# Mutating a minibinder against a Moraxella DUF4298 domain-containing protein

Target sequence: MDQIKQLQAKLDETQALYREWLSAKQKADEAYAAIVHAMAVMAKLEAAYFDDAFMQLHDADAKGLLDTRTPGEHSVLSEDAVYNALIDKEQLLWAHLKLCIEHLQR

Starting binder, 76 residues: QSLTSAIIEALRAYRQRQQEKFRSAAIRAAARGGPNSASAKYWWRRAEKFQKYSEDREEELKDLSRSLEDLERALQ

The two are predicted to dock like this:
């Protein structure tokens, strides 16, 4: 009798963990799609950042010819905005690589 | 070539390509406005900053290499 109650409790606990996994997996799949999109956006931003046209934007900004107001966010012409975004991209990819290695290793 | 070596080479190559983008931008900016132009100074500072970043994270590559070697052994 006590053994059956212990087995039922273990089943209930395992079922709850499985349900929690399914919910977490769905959110992980959505996050993966967002990362794929973010990488595509970053590839375009990076191409624009290293393009000669970006130097022309800096020149024009130095002459006061551009409206660089962007309420609530850093201007892409600020000293570190895009640079930090590039570092953040690499850090994001490193975090995912490490996560994969850690869990596939076990 | 081992899987570990291939992955580590690819990660180093990625940082090399990023570094070259900064250096190339700096060279082009200097050609446009001279070596003391605001743009040339900006790009050389970013190249220097990225070089420091890459150097500071070299130990992370060594740690990754060890982890990958352990994974390869576990799969044999």
């Amino acid at each position: 009798m006590d053994q059956i109650k212990q087995l039922q409790a273990k089943l209930d606990e395992t079922q709850a963990l499985y349900r929690e996994w399914l919910s977490a997996k769905q959110k992980a799949d959505e996050a993966y799609a967002a990362i794929v999109h973010a990488m595509a956006v970053m590839a375009k931003l990076e191409a624009a950042y290293f393009d000669d046209a970006f130097m022309q934007l800096h020149d024009a900004d130095a002459k006061g010819l551009l409206d660089t107001r962007t309420p609530g966010e850093h201007s892409v012409l600020s000293e570190d905005a895009v640079y930090n975004a590039l570092i953040d991209k690499e850090q994001l990819l490193w975090a995912h690589l490490k996560l994969c290695i850690e869990h596939l290793q076990r | 070539q081992s899987l570990t070596s291939a992955i580590i080479e690819a990660l180093r190559a990625y940082r090399q390509r990023q570094q070259e983008k900064f250096r190339s931008a700096a060279i082009r900016a200097a050609a446009r406005g001279g070596p003391n132009s605001a743009s040339a100074k900006y790009w050389w500072r970013r190249a220097e900053k990225f070089q420091k970043y890459s150097e500071d994270r070299e130990e992370e590559l060594k740690d990754l290499s060890r982890s990958l070697e352990d994974l390869e052994r576990a799969l044999q």

The binder's two helices lie across a mostly helical site, where exposed hydrophobic residues such as the target's Phe50, Met55, Tyr83 and Trp94 sit among acidic ones. All structures and binding outcomes here are computational estimates, and none has been measured. Each design mutates the running best and is compared with it.

## Serine 39 to glutamate, arginine 57 to lysine, glutamate 60 to asparagine, leucine 64 to valine

On the second helix, Ser39 grazes target Met55, Arg57 sits near the like-charged target Lys98, and Glu60 pairs with that lysine. Glu60 and Leu64 both touch target Trp94, and Leu64 also reaches target Leu97 and Ile101. What does replacing all four do?

The set is computed to be neutral and is left behind. Asn60 loses its contacts and Val64 keeps Trp94 but not Leu97 or Ile101. Glu39 packing on Met55 may compensate.

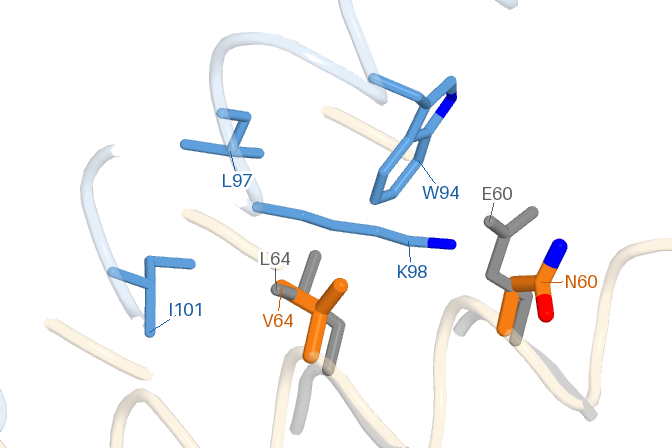
Leucine 64 to valine and glutamate 60 to asparagine near target Trp94 and Lys98, with old side chains gray, new ones orange and target residues blue. Here and below, any dashes link polar atoms that lie close in one sampled model; the description keeps to bonds found in a majority of the models.

## Lysine 49 to arginine, arginine 57 to alanine

Binder Lys49 pairs with target Asp80 and rests on target Tyr83, while Arg57 lies near target Lys98. Do these mutations matter?

Predicted binding hardly moves, so the running best stays. Arg49 repeats the lysine's contacts, and Ala57 removes a possible repulsion without making a contact.

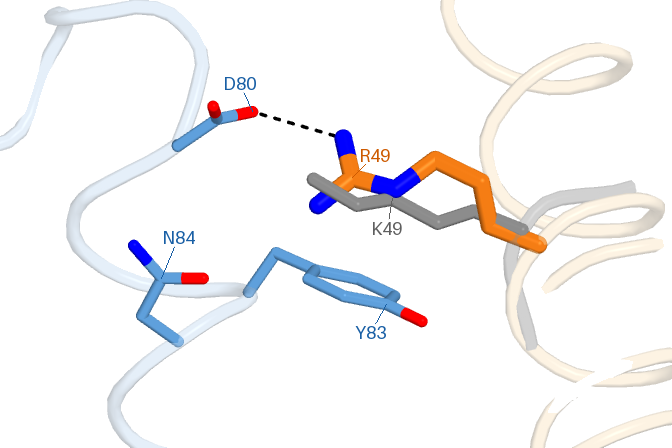
Lysine 49 to arginine beside target Asp80, Tyr83 and Asn84.

## Arginine 46 to lysine, lysine 49 to arginine, glutamate 60 to aspartate, alanine 74 to glutamine

Arg46 and Lys49 face the target's Glu79, Asp80 and Tyr83. Glu60 touches target Trp94 and Lys98, and Ala74, near the binder's end, has no steady partner. How does this combination fare?

It is computed to be favorable and becomes the running best. Lys46 and Arg49 preserve the salt bridges, Lys46 adds packing on Glu79, and Gln74 reaches target Gln105, though Asp60 loses Lys98. The added packing may explain the gain.

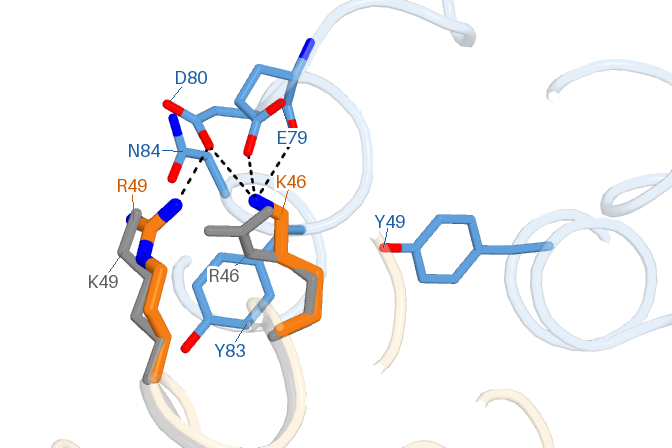
Arginine 46 to lysine and lysine 49 to arginine near target Glu79, Asp80 and Tyr83.

## Leucine 11 to valine, tyrosine 14 to glutamine, glutamine 18 to arginine, tyrosine 53 to isoleucine

Along the first helix, Leu11 touches target Trp94, Tyr14 meets target Lys89 and Glu90, and Gln18 grazes target Glu46. Opposite them, Tyr53 contacts target Ile87 and Glu90. What follows from changing them together?

The result is computed to be unfavorable, and the design is dropped. Gln14 and Ile53 both let go of Glu90, a plausible cost. Arg18 pairs with Glu46 but approaches the positive Lys89.

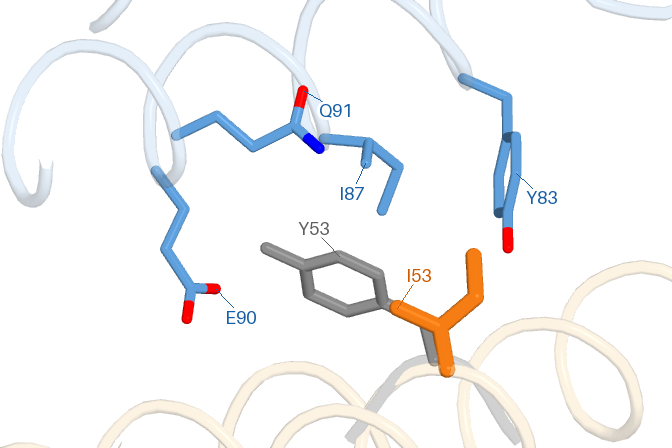
Tyrosine 53 to isoleucine beside target Ile87 and Glu90.

## Leucine 11 to isoleucine, tryptophan 43 to phenylalanine

Leu11 leans on target Trp94, and Trp43, in the second helix, on target Tyr49 and Phe50. What do an isomer and a smaller ring bring?

This pair is computed to be favorable and is carried forward. Ile11 keeps Trp94, while Phe43 adds target Phe54 to its neighbors. The smaller ring may fit this aromatic patch more snugly, though neither mutation is tested alone.

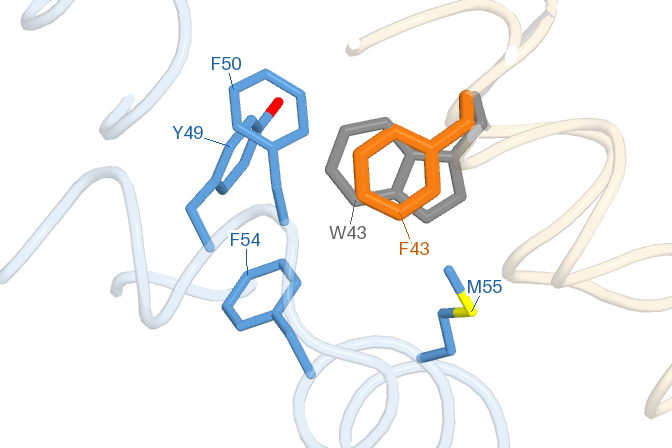
Tryptophan 43 to phenylalanine among target Tyr49, Phe50, Phe54 and Met55.

## Glutamine 18 to asparagine, phenylalanine 43 to glutamate, serine 67 to isoleucine

Gln18 now hydrogen-bonds to target Glu46, Phe43 sits in the aromatic patch, and Ser67 makes a backbone hydrogen bond with target Gln105. How does the interface respond?

The design is computed to be strongly unfavorable and is discarded. Glu43 hydrogen-bonds to target Tyr49 but gives up the ring packing, and Asn18 and Ile67 lose their hydrogen bonds. Placing a charge against hydrophobic rings is probably part of the cost.

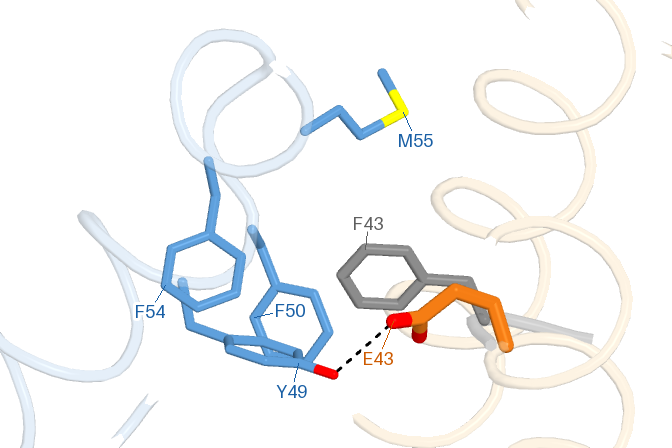
Phenylalanine 43 to glutamate beside target Tyr49, Phe50 and Phe54.

## Lysine 21 to methionine, serine 39 to asparagine

Lys21 pairs with target Glu46 and lies on target Phe50, while Ser39 touches target Met55 and hydrogen-bonds to target Asp59. What happens on replacing them?

The computed effect is negligible, and neither is kept. Met21 holds Phe50 without the salt bridge. Asn39 adds hydrogen bonds to target His58 and the Met55 backbone, perhaps balancing that loss.

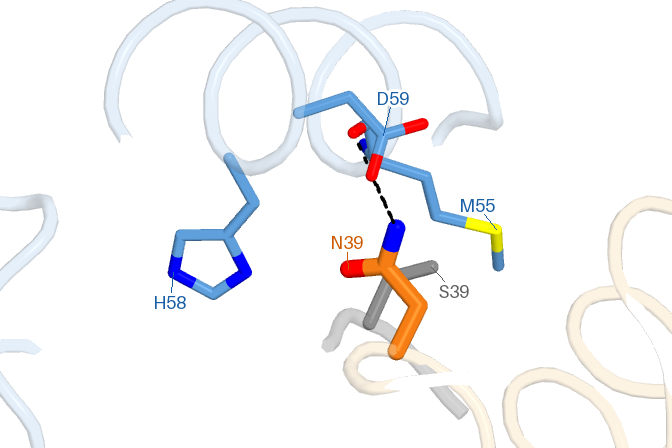
Serine 39 to asparagine near target Met55, His58 and Asp59.

## Phenylalanine 50 to tyrosine, tyrosine 53 to arginine, aspartate 70 to lysine

Binder Phe50 packs against target Tyr83 and Ile87, Tyr53 meets target Ile87, Glu90 and Gln91, and Asp70 grazes target Gln105. Where do these mutations lead?

Together they are computed to be favorable, giving a new running best. Tyr50 hydrogen-bonds to Glu90 and Arg53 forms a salt bridge with it, although binder Arg15 loses its own. Both still cover Ile87, so they seem to suit a greasy spot bordered by an acid. Lys70 stays peripheral.

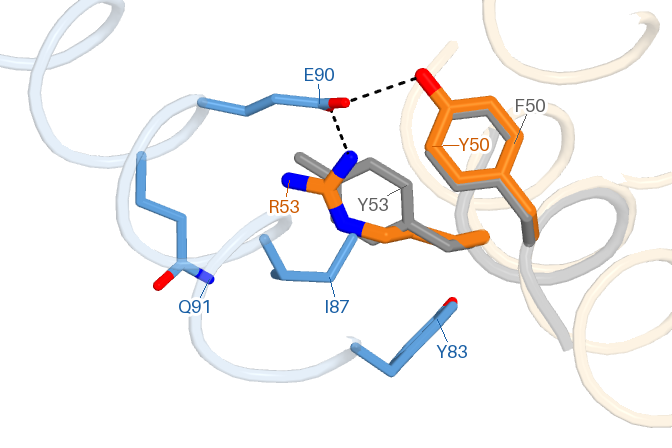
Tyrosine 53 to arginine and phenylalanine 50 to tyrosine beside target Ile87 and Glu90.

## Tyrosine 42 to phenylalanine, leucine 61 to isoleucine

Tyr42 packs against target Tyr49, His58 and Glu79 and hydrogen-bonds to Tyr49, while Leu61 touches target Trp94. What do these conservative mutations do?

They are computed to be neutral and are not adopted. Phe42 retains the packing, suggesting that the hydroxyl is dispensable. Ile61 only brushes Trp94.

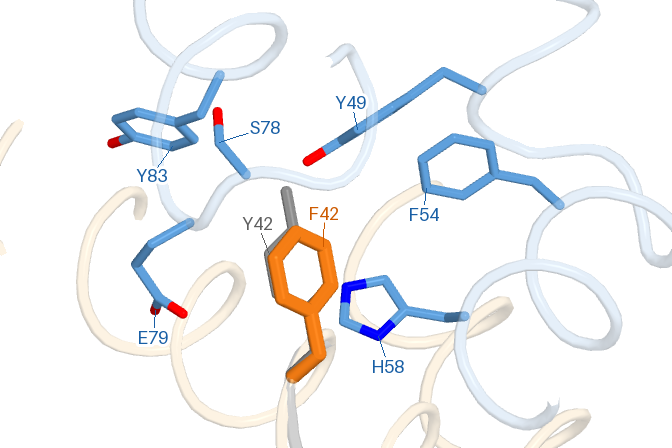
Tyrosine 42 to phenylalanine among target Tyr49, His58 and Glu79.

## Alanine 6 to arginine, aspartate 63 to glutamate

Ala6 in the first helix and Asp63 in the second have no steady target partners. What about longer side chains?

Predicted binding is about the same, leaving the running best in place. Neither replacement engages the target, which likely explains why.

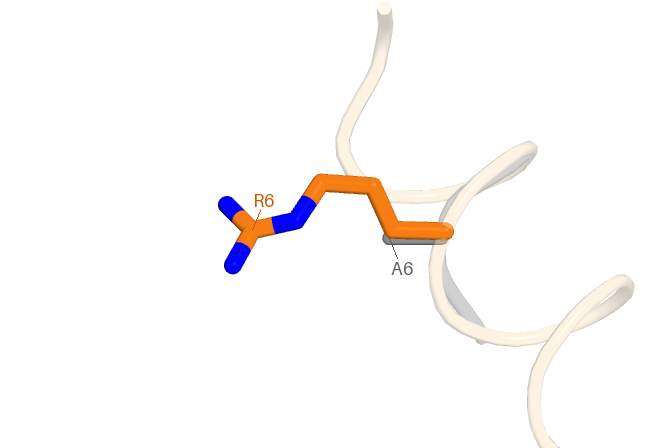
Alanine 6 to arginine, with no target residue near enough to show.

## Alanine 25 to leucine, tyrosine 42 to asparagine, arginine 45 to tyrosine

Ala25 grazes target Phe50 and Met55. Tyr42 spans target Tyr49, His58 and Glu79, and Arg45 pairs with that glutamate. How does this trio do?

It is computed to be strongly unfavorable and is set aside. Leu25 packs against both neighbors, but Asn42 retains only His58 and Tyr45 cannot form the salt bridge. A looser hold on the Glu79 loop may be responsible.

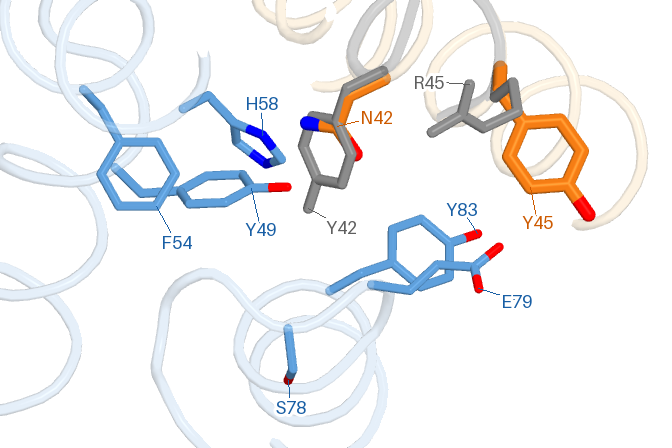
Tyrosine 42 to asparagine and arginine 45 to tyrosine near target Tyr49, His58 and Glu79.

## Glutamine 19 to asparagine, serine 54 to threonine, leucine 61 to isoleucine

Gln19 and Ser54 make no lasting target contact, and Leu61 rests on target Trp94. Does this set shift anything?

No real change is computed, so the running best stands. Asn19 and Thr54 stay unengaged, and Ile61 again loosens from Trp94, apparently at little cost.

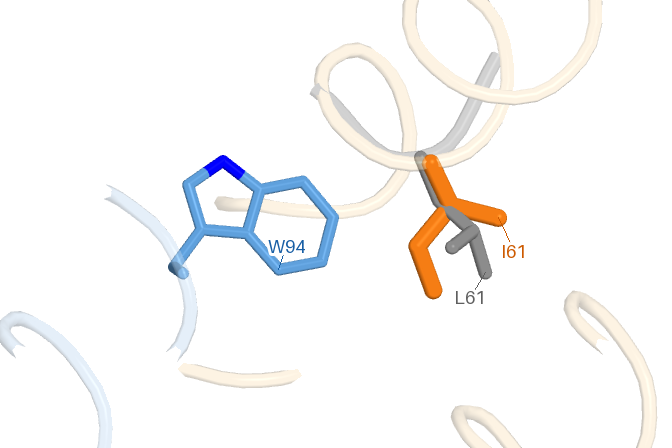
Leucine 61 to isoleucine beside target Trp94.

## Phenylalanine 22 to tyrosine, arginine 32 to phenylalanine, tyrosine 42 to arginine

Phe22 lies among target Tyr49, Phe50 and Tyr83, Arg32 meets target Gln56 and Asp59, and Tyr42 touches target Tyr49, His58 and Glu79. What comes of redistributing rings and charges?

The exchange is computed to be neutral and is not retained. Tyr22 keeps Phe50 and Tyr83, while Phe32 trades a salt bridge for packing on target Met55. Arg42 still covers His58 and Glu79 and bonds to the target Leu77 backbone, so its flat guanidinium may stand in for a ring.

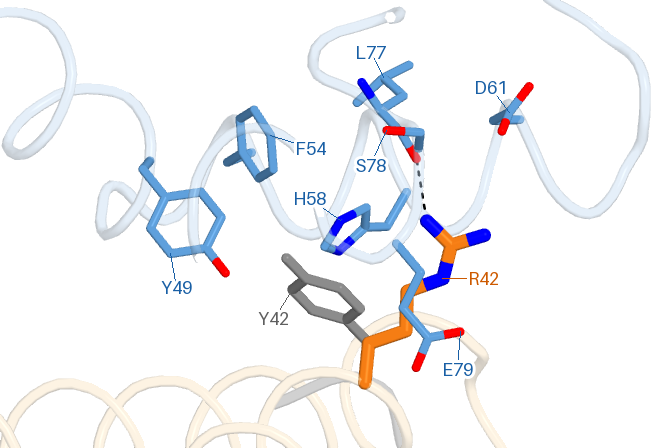
Tyrosine 42 to arginine near target His58, Leu77 and Glu79.

## Arginine 32 to tyrosine, tyrosine 42 to lysine, arginine 57 to tryptophan

Arg32 pairs with target Asp59, Tyr42 reaches from target Tyr49 and His58 to Glu79, and Arg57 skims target Trp94. What is the effect here?

This design is computed to be unfavorable and goes no further. Trp57 packs on Trp94, and Tyr32 behaves much as Phe32 does. Lys42 keeps His58 but, like asparagine, loses both Tyr49 and Glu79, which may account for the decline.

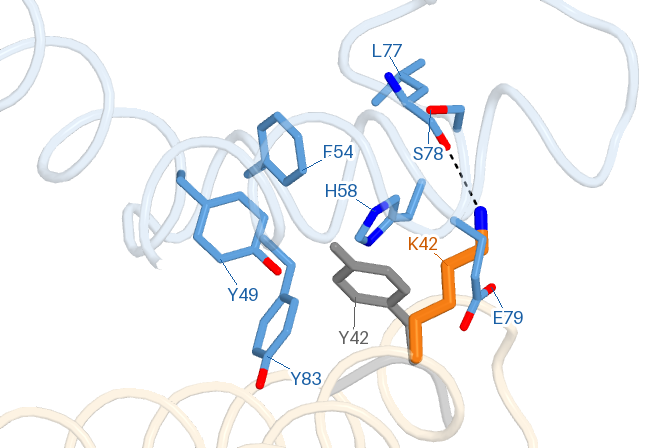
Tyrosine 42 to lysine near target His58, Leu77 and Glu79.

## Tyrosine 14 to tryptophan, phenylalanine 22 to lysine, arginine 28 to methionine, serine 67 to tryptophan

Tyr14 touches target Glu90, and Phe22 sits among the target's rings. Arg28 bonds to target Asp52 and the target Phe50 backbone, and Ser67 to target Gln105. How do these replacements fare?

The outcome is computed to be strongly unfavorable, so none is kept. Lys22 brings charge to the aromatic patch, Met28 loses arginine's polar links, and Trp67 exchanges its hydrogen bond for packing around target Ile101. Any of these could contribute, while Trp14 keeps Glu90.

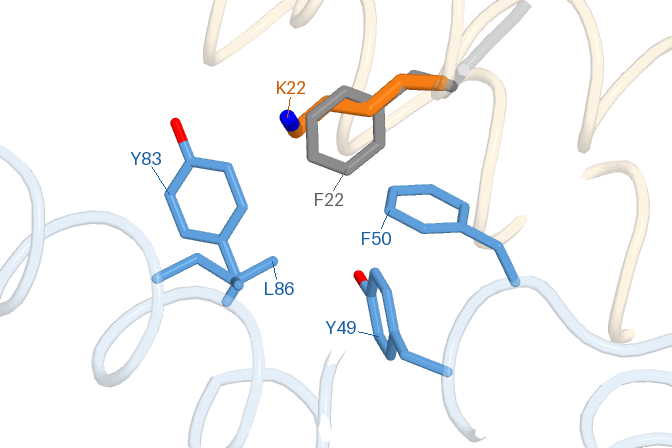
Phenylalanine 22 to lysine among target Tyr49, Phe50 and Tyr83.

## Alanine 29 to tyrosine, alanine 38 to glycine

These alanines flank the turn between the binder's helices, Ala29 touching target Met55 and Ala38 making a backbone hydrogen bond with target Asp59. What if one grows and the other shrinks?

The pair is computed to be unfavorable and is dropped. Tyr29 gains hydrogen bonds to the target backbone, but Gly38 and neighboring Ser39 lose theirs to Asp59. The bulky ring or the flexible glycine may unsettle this end of the binder.

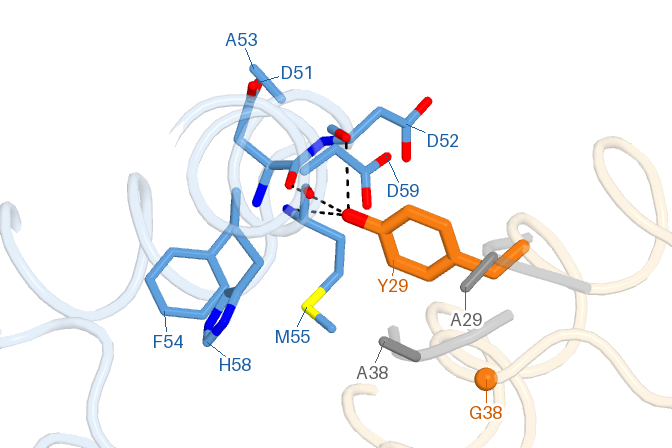
Alanine 29 to tyrosine and alanine 38 to glycine near target Asp52, Met55 and Asp59.

## What the predictions favor

The best design overall comes from the eighth round of mutations. It carries Ile11, Phe43, Lys46, Arg49, Tyr50, Arg53, Asp60, Lys70 and Gln74, and is computed to be far more favorable than the start, with a confidently predicted interface.

Final sequence: QSLTSAIIEAIRAYRQRQQEKFRSAAIRAAARGGPNSASAKYFWRKAERYQKRSEDREEDLKDLSRSLEKLERQLQ

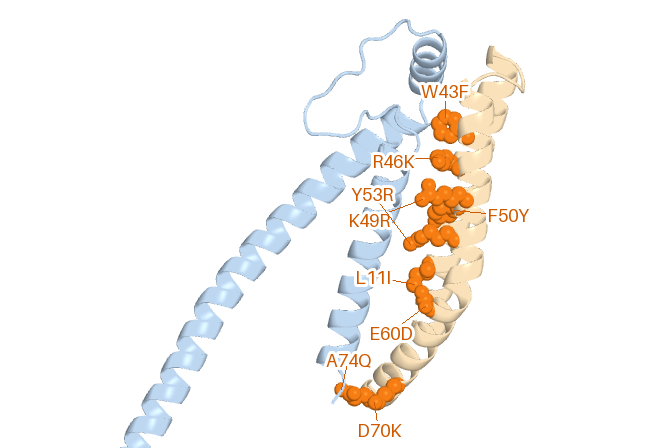
The final complex, with the target pale blue, the binder pale orange and mutated side chains as orange spheres.

Because the mutations come in groups, preferences at single positions are inferences. The predictions favor aromatic rings at binder positions 22 and 43, against target Tyr49 and Phe50, and a ring or arginine at 42, covering target His58 and Glu79. Aliphatic residues at binder positions 11, 61, 64, 68 and 71 line the target's surface from Trp94 to Leu104.

The target's acids appear to want positive or hydrogen-bonding partners: binder Arg28 for Asp52, positions 45, 46 and 49 for Glu79 and Asp80, and Tyr50 and Arg53 for Glu90. The predictions argue against charge at binder positions 22 and 43, asparagine or lysine at 42, bulk at 67, and tyrosine at 29 combined with glycine at 38.